# Shaping a minibinder against methylated-DNA--protein-cysteine methyltransferase

The starting design was an 88-residue, four-helix minibinder set against methylated-DNA--protein-cysteine methyltransferase, a DNA repair protein. All structures and outcomes here came from computation, and none was measured.

Target: MLNLENFREFGRKVLFTLFNEVPRGKVVSYKQLAELSGFPKAVRAVASVMAKNPFPLVIPCHRVIKSDGSLGNYGPGKKLKEHFLGQEKVKI

Starting design: SQYEESQRINAELLEEVEKSGKKPKTPDEITSADLEAIFDAGDVAIDEGDEEKGFEKFLNVMKDLGYDGVSEDILKKLFDAMVKFFNN

Predicted starting complex, target first:
């Protein structure tokens, strides 16, 4: 169970889970990423981690989308997210 | 906002990568050990209070990943964004 002071460890877990579990050509929802990360009820917190990801060229947060298929918040912007997904041949 | 700041920093980074003519490792070519090393560099700045040492470690990892054509100024902004992210 995360304490209020554990965002650093939570953020790391979410980013590593995305990095390891969501390869090129695949997308997951924020809810799916929360579940994969072991925090199924922390979907808003996962979205915050994705929006603030400082390394979108290293950690592929563009592969995380809303359950309805829309792009949601993304640090580099929705246009760049759409560009990366197009390069990976993923349709939204 | 942090959202807008992230957009600006990463747009600058992408532009510098393209101008450099170098092709850094893609997310699928980077290993978990590489990512751990990036986060460990941030830990030096946060836990030890030694931003200079942390940034030097960060620079070395990023150069090994193929970002050696990007200015240190941009890489510093990126490092600072990571430190801020983990200090939430």
């Amino acid at each position: 169970m995360l304490n209020l002071e554990n965002f650093r460890e939570f953020g790391r877990k979410v980013l590593f889970t995305l990095f390891n579990e969501v390869p090129r050509g695949k997308v997951v929802s924020y809810k799916q990423l929360a579940e994969l990360s072991g925090f199924p009820k922390a979907v808003r917190a996962v979205a915050s981690v994705m929006a603030k990801n400082p390394f979108p060229l290293v950690i592929p947060c563009h592969r995380v989308i809303k359950s309805d298929g829309s792009l949601g918040n993304y640090g580099p912007g929705k246009k760049l997210k759409e560009h990366f997904l197009g390069q990976e041949k993923v349709k939204i | 906002s942090q959202y807008e700041e992230s957009q600006r920093i990463n747009a600058e980074l992408l532009e510098e990568v393209e101008k450099s003519g170098k092709k850094p490792k893609t997310p699928d070519e980077i290993t978990s050990a590489d990512l751990e090393a990036i986060f460990d560099a941030g830990d030096v700045a946060i836990d030890e209070g030694d931003e200079e040492k942390g940034f030097e470690k960060f620079l070395n990892v990023m150069k090994d990943l193929g970002y050696d054509g990007v200015s240190e100024d941009i890489l510093k902004k990126l490092f600072d964004a990571m430190v801020k992210f983990f200090n939430n």

Binder helix 2 lay along a target helix, with L35 and F39 against the target's F16 and I59, and D43 and D47 pairing with its arginines (R8 for both, R12 for D43). Binder helices 3 and 4 met the target's F55, while helix 1 ran past its P56, L57 and P76. In the binder's first loop, D28 reached the target's R24 and R63. This design was the first reference, and each variant was built on and compared with the reference then current.

## Variant 1

Y3→A/A11→L was predicted to stabilize the complex and became the reference. Both sites lie in binder helix 1. Y3 had packed against target Y74 and hydrogen-bonded to its backbone, whereas alanine sat against target A51. L11 reached target L80, a hydrophobic contact A11 had lacked. Either substitution could have supplied the gain.

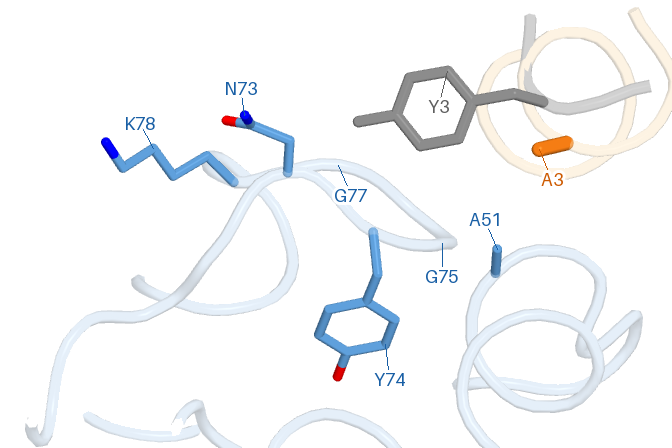
Y3→A near target A51 and Y74, with the old side chain gray, the new one orange and target residues blue. In every panel, a dashed line is a polar contact in that particular model; a bond that most other predictions lack is treated as absent in the text.

## Variant 2

D28→N/D43→F/I46→F came out far behind in the prediction. N28 kept a hydrogen bond to target R63 but could not form the salt bridge. In helix 2, F43 gave up the ion pairs with target R8 and R12, F46 only grazed R8, and binder D47 lost its bridge too. Stripping acids from a basic surface was the likely cost.

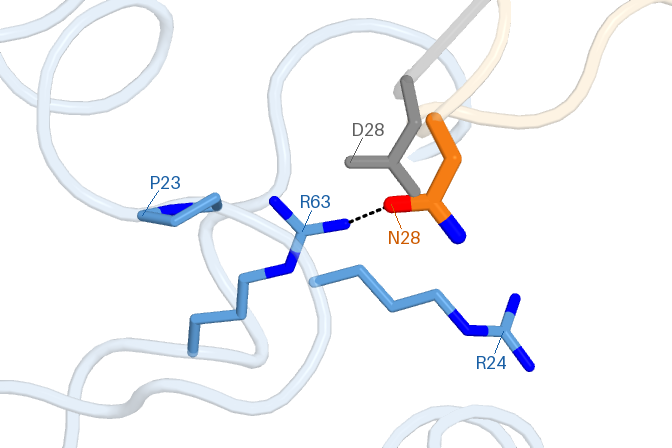
D28→N beside target R24 and R63.

## Variant 3

D28→N/I30→E/F86→I ranked worse. Both loop positions let go: N28 no longer held target R24 or R63, and E30 abandoned target F19 and V58, a nonpolar patch ill suited to a carboxylate. In helix 4, I86 kept target R8 but lost R12.

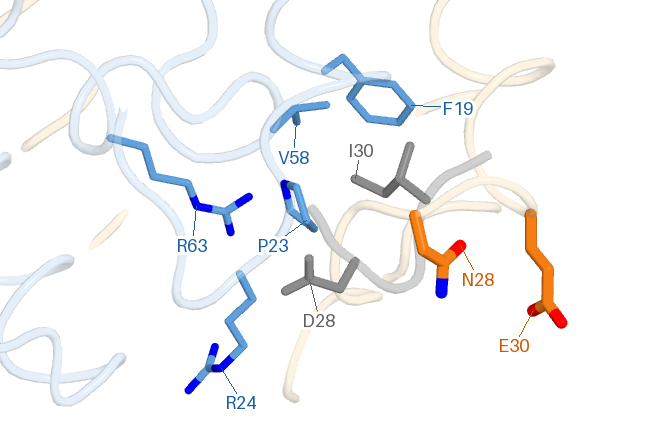
D28→N and I30→E with target F19, R24, V58 and R63.

## Variant 4

F39→Y/F58→M/F86→W was predicted to be severely damaging. F39 had touched target R12, L15, F16, F55 and I59, but tyrosine retained only F16, perhaps because its hydroxyl fitted poorly in that largely nonpolar site. M58 still met target F55, while W86 held R8 without R12.

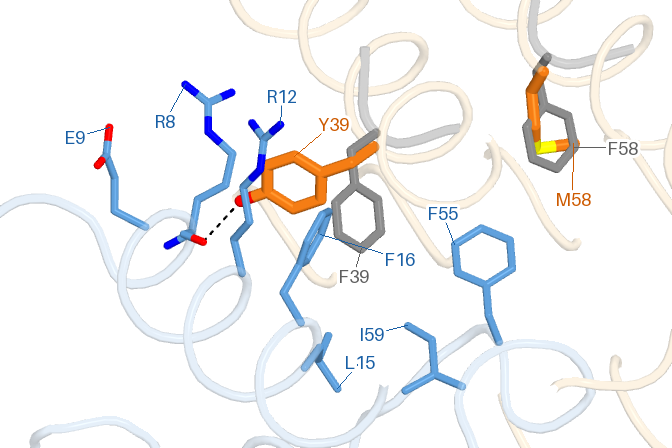
F39→Y and F58→M around target L15, F16, F55 and I59.

## Variant 5

The prediction put Q7→Y/L13→F/L35→I/F85→M behind the reference. Y7 added a hydrogen bond to the backbone of target P76, and F13 and I35 kept their predecessors' partners. M85, in helix 4, picked up target F7 but lost L15 and P54, suggesting that a flexible chain filled this site less well than a ring.

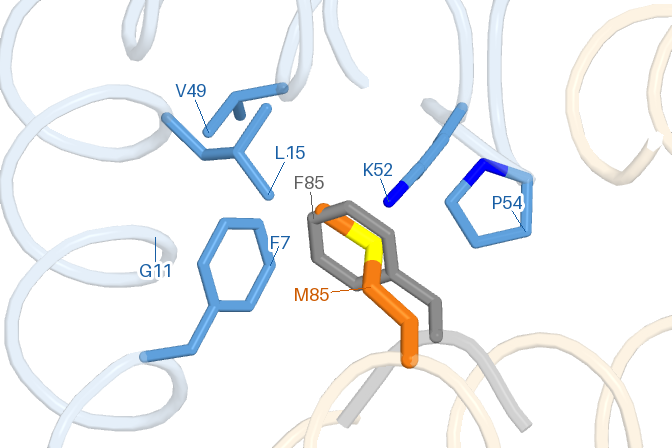
F85→M among target F7, L15, V49, K52 and P54.

## Variant 6

I38→V/F85→W was expected to hurt. V38 stayed on target F55, and the larger W85 added target F7 and G11 to the old contacts. However, binder F39 lost target F55 and I59, and binder S6 lost its hydrogen bond to the target's N53 backbone. The extra bulk may have displaced other parts of the interface.

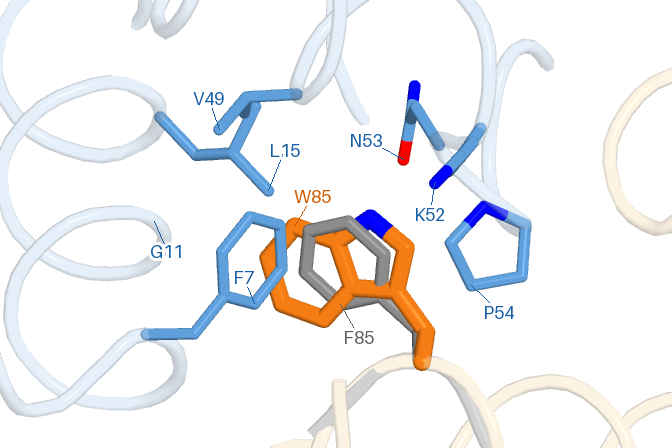
W85 replacing F85 near target F7, G11, L15 and P54.

## Variant 7

L14→Y/D28→Q/D47→Q/F85→D ranked far worse, and the binder could not be placed reliably. It removed the acids that had paired with target R63 and R8, and put a charge where F85 had met target L15, V49 and P54. Either was a plausible cause, but there were no trustworthy new contacts to examine.

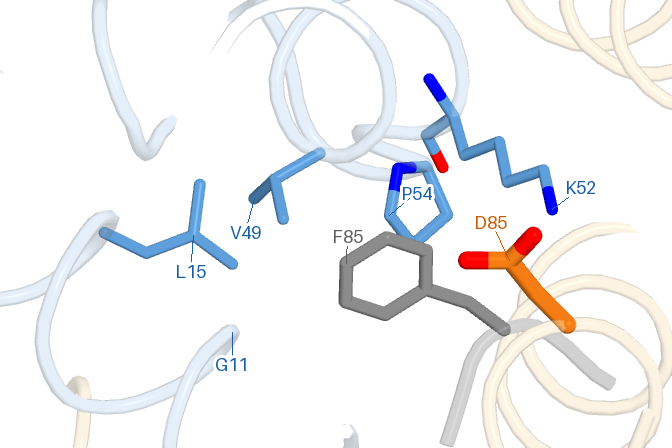
F85→D with target L15, V49, K52 and P54.

## Variant 8

L13→F/D43→E was predicted to destabilize the complex. F13 lay against target L57 as leucine had. E43 kept the charge yet bridged only target R12, dropping R8, and binder I46 also left R8. Although binder E36 gained a bridge to R12, the shorter aspartate seemed better placed to serve both arginines.

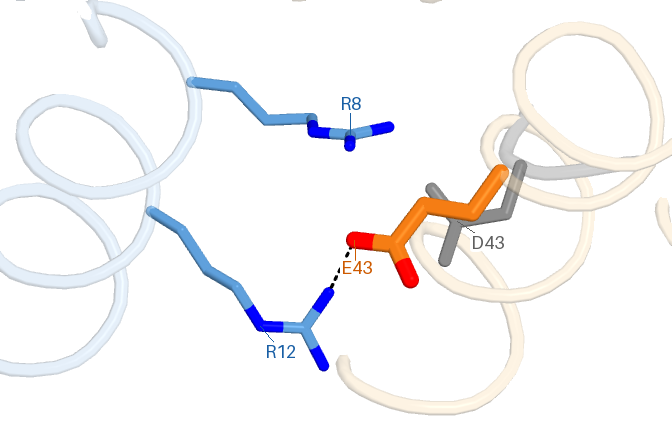
D43→E facing target R8 and R12.

## Variant 9

L11→M/L35→I/D40→S/M82→L was predicted to be tolerated, without displacing the reference. M11 kept target L80, and I35 kept target F16, F19 and I59, as similar hydrophobic side chains might. S40 gave up only a marginal touch on target R12, while L82 held target F55 but not P54.

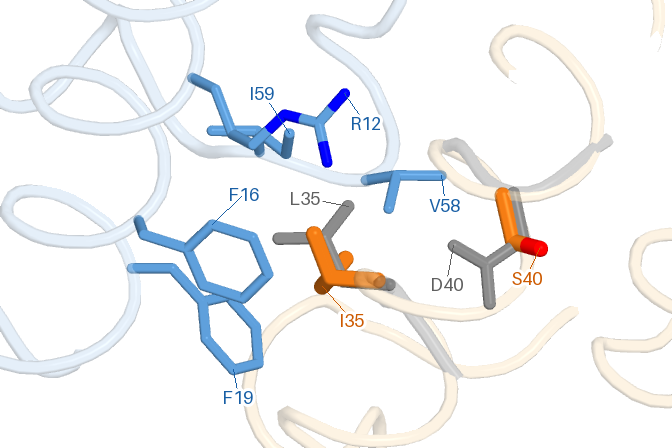
L35→I and D40→S near target R12, F16, F19 and I59.

## Variant 10

With I38→T/I46→K, the design fell far behind in the prediction. T38 still touched target F55 but brought a hydroxyl to an aromatic surface. Isoleucine 46 had rested against target R8, which the lysine only brushed, possibly repelled by the like charge.

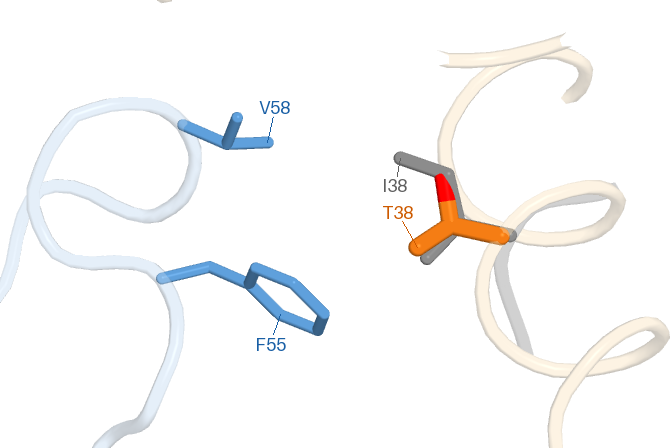
I38→T next to target F55 and V58.

## Variant 11

T31→S/M82→A/F86→M came out ahead in the prediction and was carried forward as the reference. S31 remained at the fringe of target F19, A82 still packed against target P54 and F55, and M86 touched target R8 and R12 more lightly than phenylalanine had. Binder E4 gained target P76. These contacts did not explain the improvement, though less bulk on helix 4 may have eased the fit.

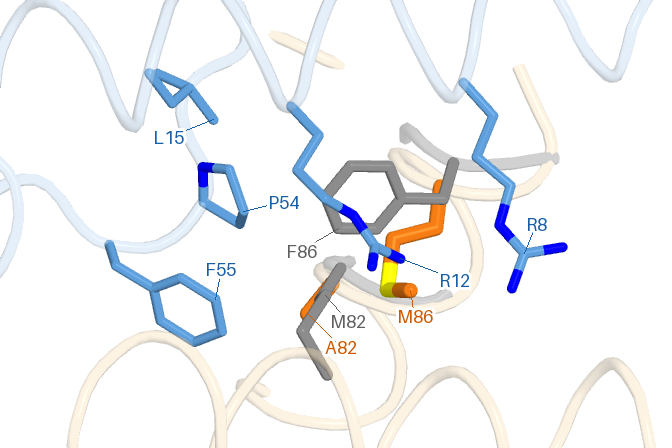
M82→A and F86→M with target R8, R12, P54 and F55.

## Variant 12

Q2→K/F39→N ranked worse. Position 2 lost only a faint contact with target K52. N39 hydrogen-bonded to target R12 and still touched F16, but no longer reached F55 or I59. The polar bond apparently did not repay the lost hydrophobic packing.

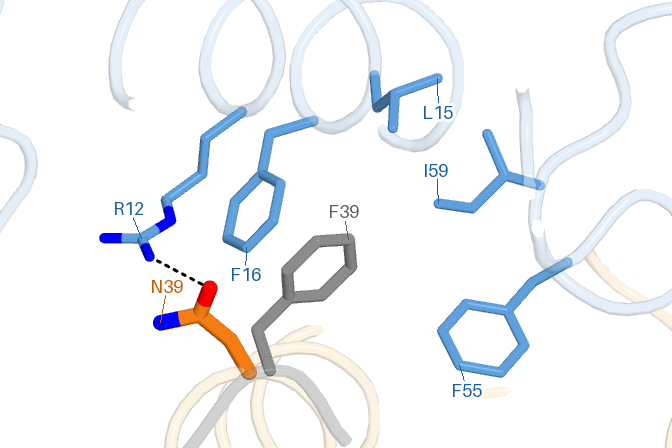
F39→N amid target R12, F16, F55 and I59.

## Variant 13

E4→H/D28→A/A81→K was expected to hurt badly. H4 left target P76, and A28 forfeited both the hydrogen bond to the target's R24 backbone and the salt bridge to R63. K81 gained a hydrogen bond to the backbone of target P54, but binder N10 lost its own bond there. The missing carboxylate was a likely contributor.

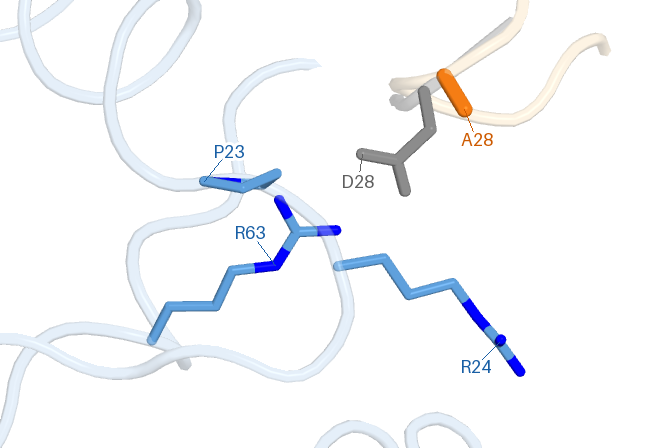
D28→A by target P23, R24 and R63.

## Variant 14

N10→I/P27→V/F58→Q/L78→V was predicted to destabilize the complex greatly. I10 packed against target P54 but could not keep asparagine's hydrogen bond, and V27 traded target P60 for L57. Q58 and V78 both drew back from target F55, so that ring lost much of its nonpolar cover, which probably mattered.

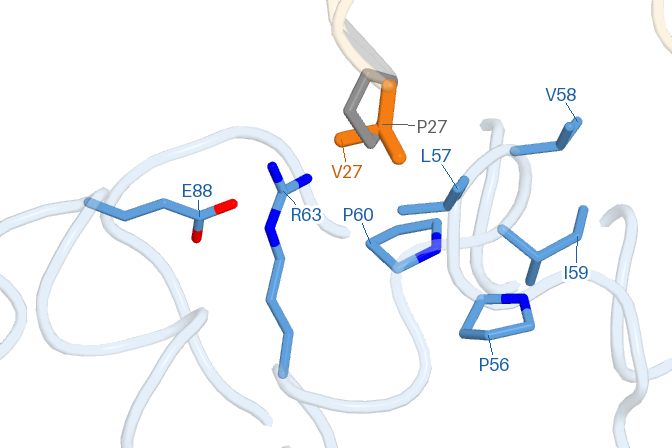
P27→V along target L57, V58 and P60.

## Variant 15

E36→K/F39→M ranked far worse. K36 scarcely reached target F16, against which glutamate had packed. M39 held only F16, losing target R12, F55 and I59. Hydrophobicity alone seemed insufficient at position 39 without the shape of the phenyl ring.

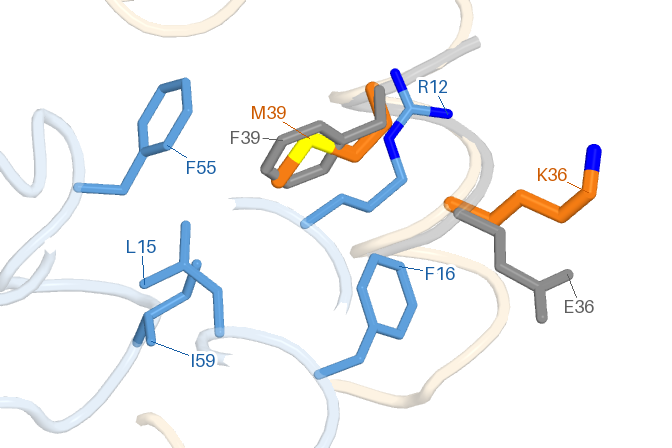
F39→M and E36→K near target R12, F16, F55 and I59.

## Variant 16

E36→I/I38→V came out behind in the prediction. These helix 2 positions kept their respective partners, target F16 and F55, so the contacts offered no explanation. Valine at 38 had now appeared in two losing variants, hinting that it was too small.

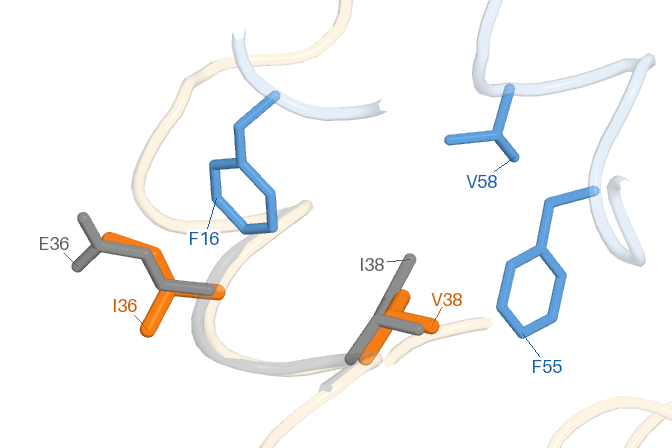
I38→V and E36→I against target F16, F55 and V58.

## Variant 17

P27→A/F39→E/I46→R/M86→F was predicted to be highly damaging. A27 kept target P60 but lost V58. E39 formed a salt bridge to target R12 while vacating F16, F55 and I59, and binder D43 lost its own bridge to R12. R46 put a positive charge beside target R8. The restored F86 reached target L15 and F55, evidently without compensating.

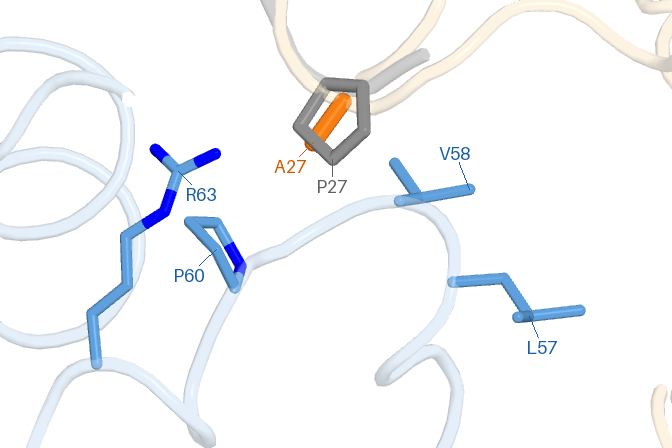
P27→A opposite target V58 and P60.

## Variant 18

L11→A/S32→K/E36→Q/N88→Q ranked about level, and the reference stood. A11 shed a by now marginal contact with target L80, and K32 lost serine's hydrogen bond to target N20. Q36 stayed on target F16, while the terminal Q88 settled against target F7. The lost contacts were either minor or offset.

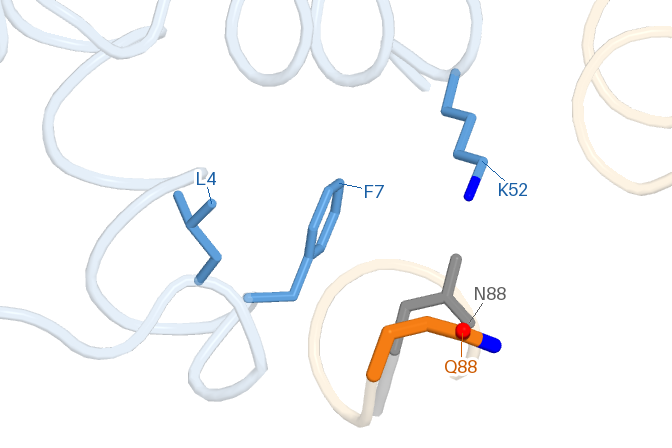
N88→Q near target L4, F7 and K52.

## Variant 19

S6→Q/N10→T/D34→E/I38→L was predicted to be advantageous and became the reference. Q6 kept the hydrogen bond to the target's N53 backbone and added packing against K52 and N53. T10 gave up the bond to target P54 but lay between P56 and P76. L38 extended from target F55 to V58, while E34, like D34, had no stable partner. Broader packing plausibly helped, though no substitution was tested alone.

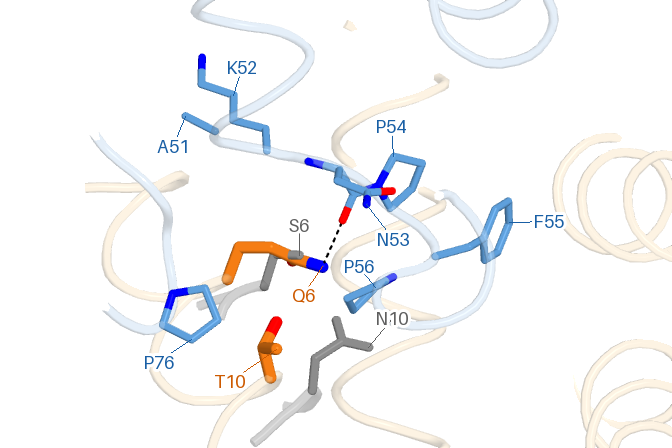
S6→Q and N10→T with target K52, N53, P54, P56 and P76.

## The resulting design

The best design was variant 19, which also carried the substitutions of variants 1 and 11. It ranked far better than the start, with a confidently predicted interface.

Final design: SQAEEQQRITLELLEEVEKSGKKPKTPDEISSAELEALFDAGDVAIDEGDEEKGFEKFLNVMKDLGYDGVSEDILKKLFDAAVKFMNN

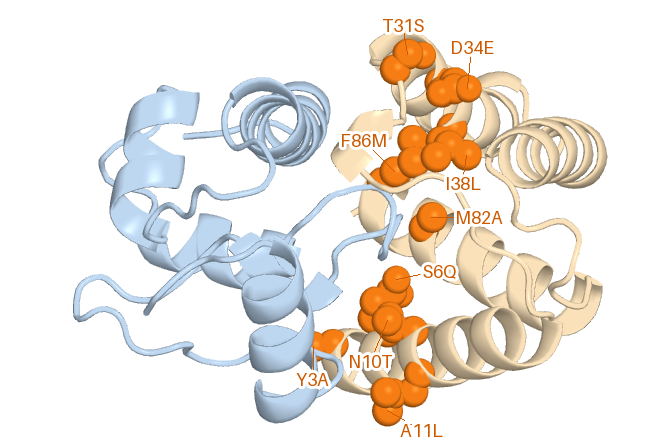
The final complex, with the target pale blue, the binder pale orange and side chains that differ from the start as orange spheres.

## What this target wants

Because substitutions always came in groups, the preferences of single positions are inferences. The predictions favored a hydrophobic center on the target's L15, F16, F55, V58 and I59. Binder F39 sat at its heart, and every variant replacing it lost ground, whether with an aromatic, nonpolar, polar or charged side chain. Around it, the favored arrangement had leucine or isoleucine at 35, leucine at 38, P27 and I30 in the loop, F58 on target F55, and F85 against target L15, V49, K52 and P54.

At the rim, the predictions favored aspartates facing the target's arginines: binder D28 for R24 and R63, D43 for R8 and R12, and D47 for R8, with I46 packed alongside R8. The gains came with trimmed side chains at binder positions 3, 82 and 86, and with Q6 and T10 fitted against the target's loops, whereas positions 11, 32, 40 and 88 appeared more forgiving.

The predictions argued against neutralizing those aspartates, placing a positive charge at binder position 46, putting polar groups into the hydrophobic center, shrinking position 38, or enlarging the rings at 39 and 85.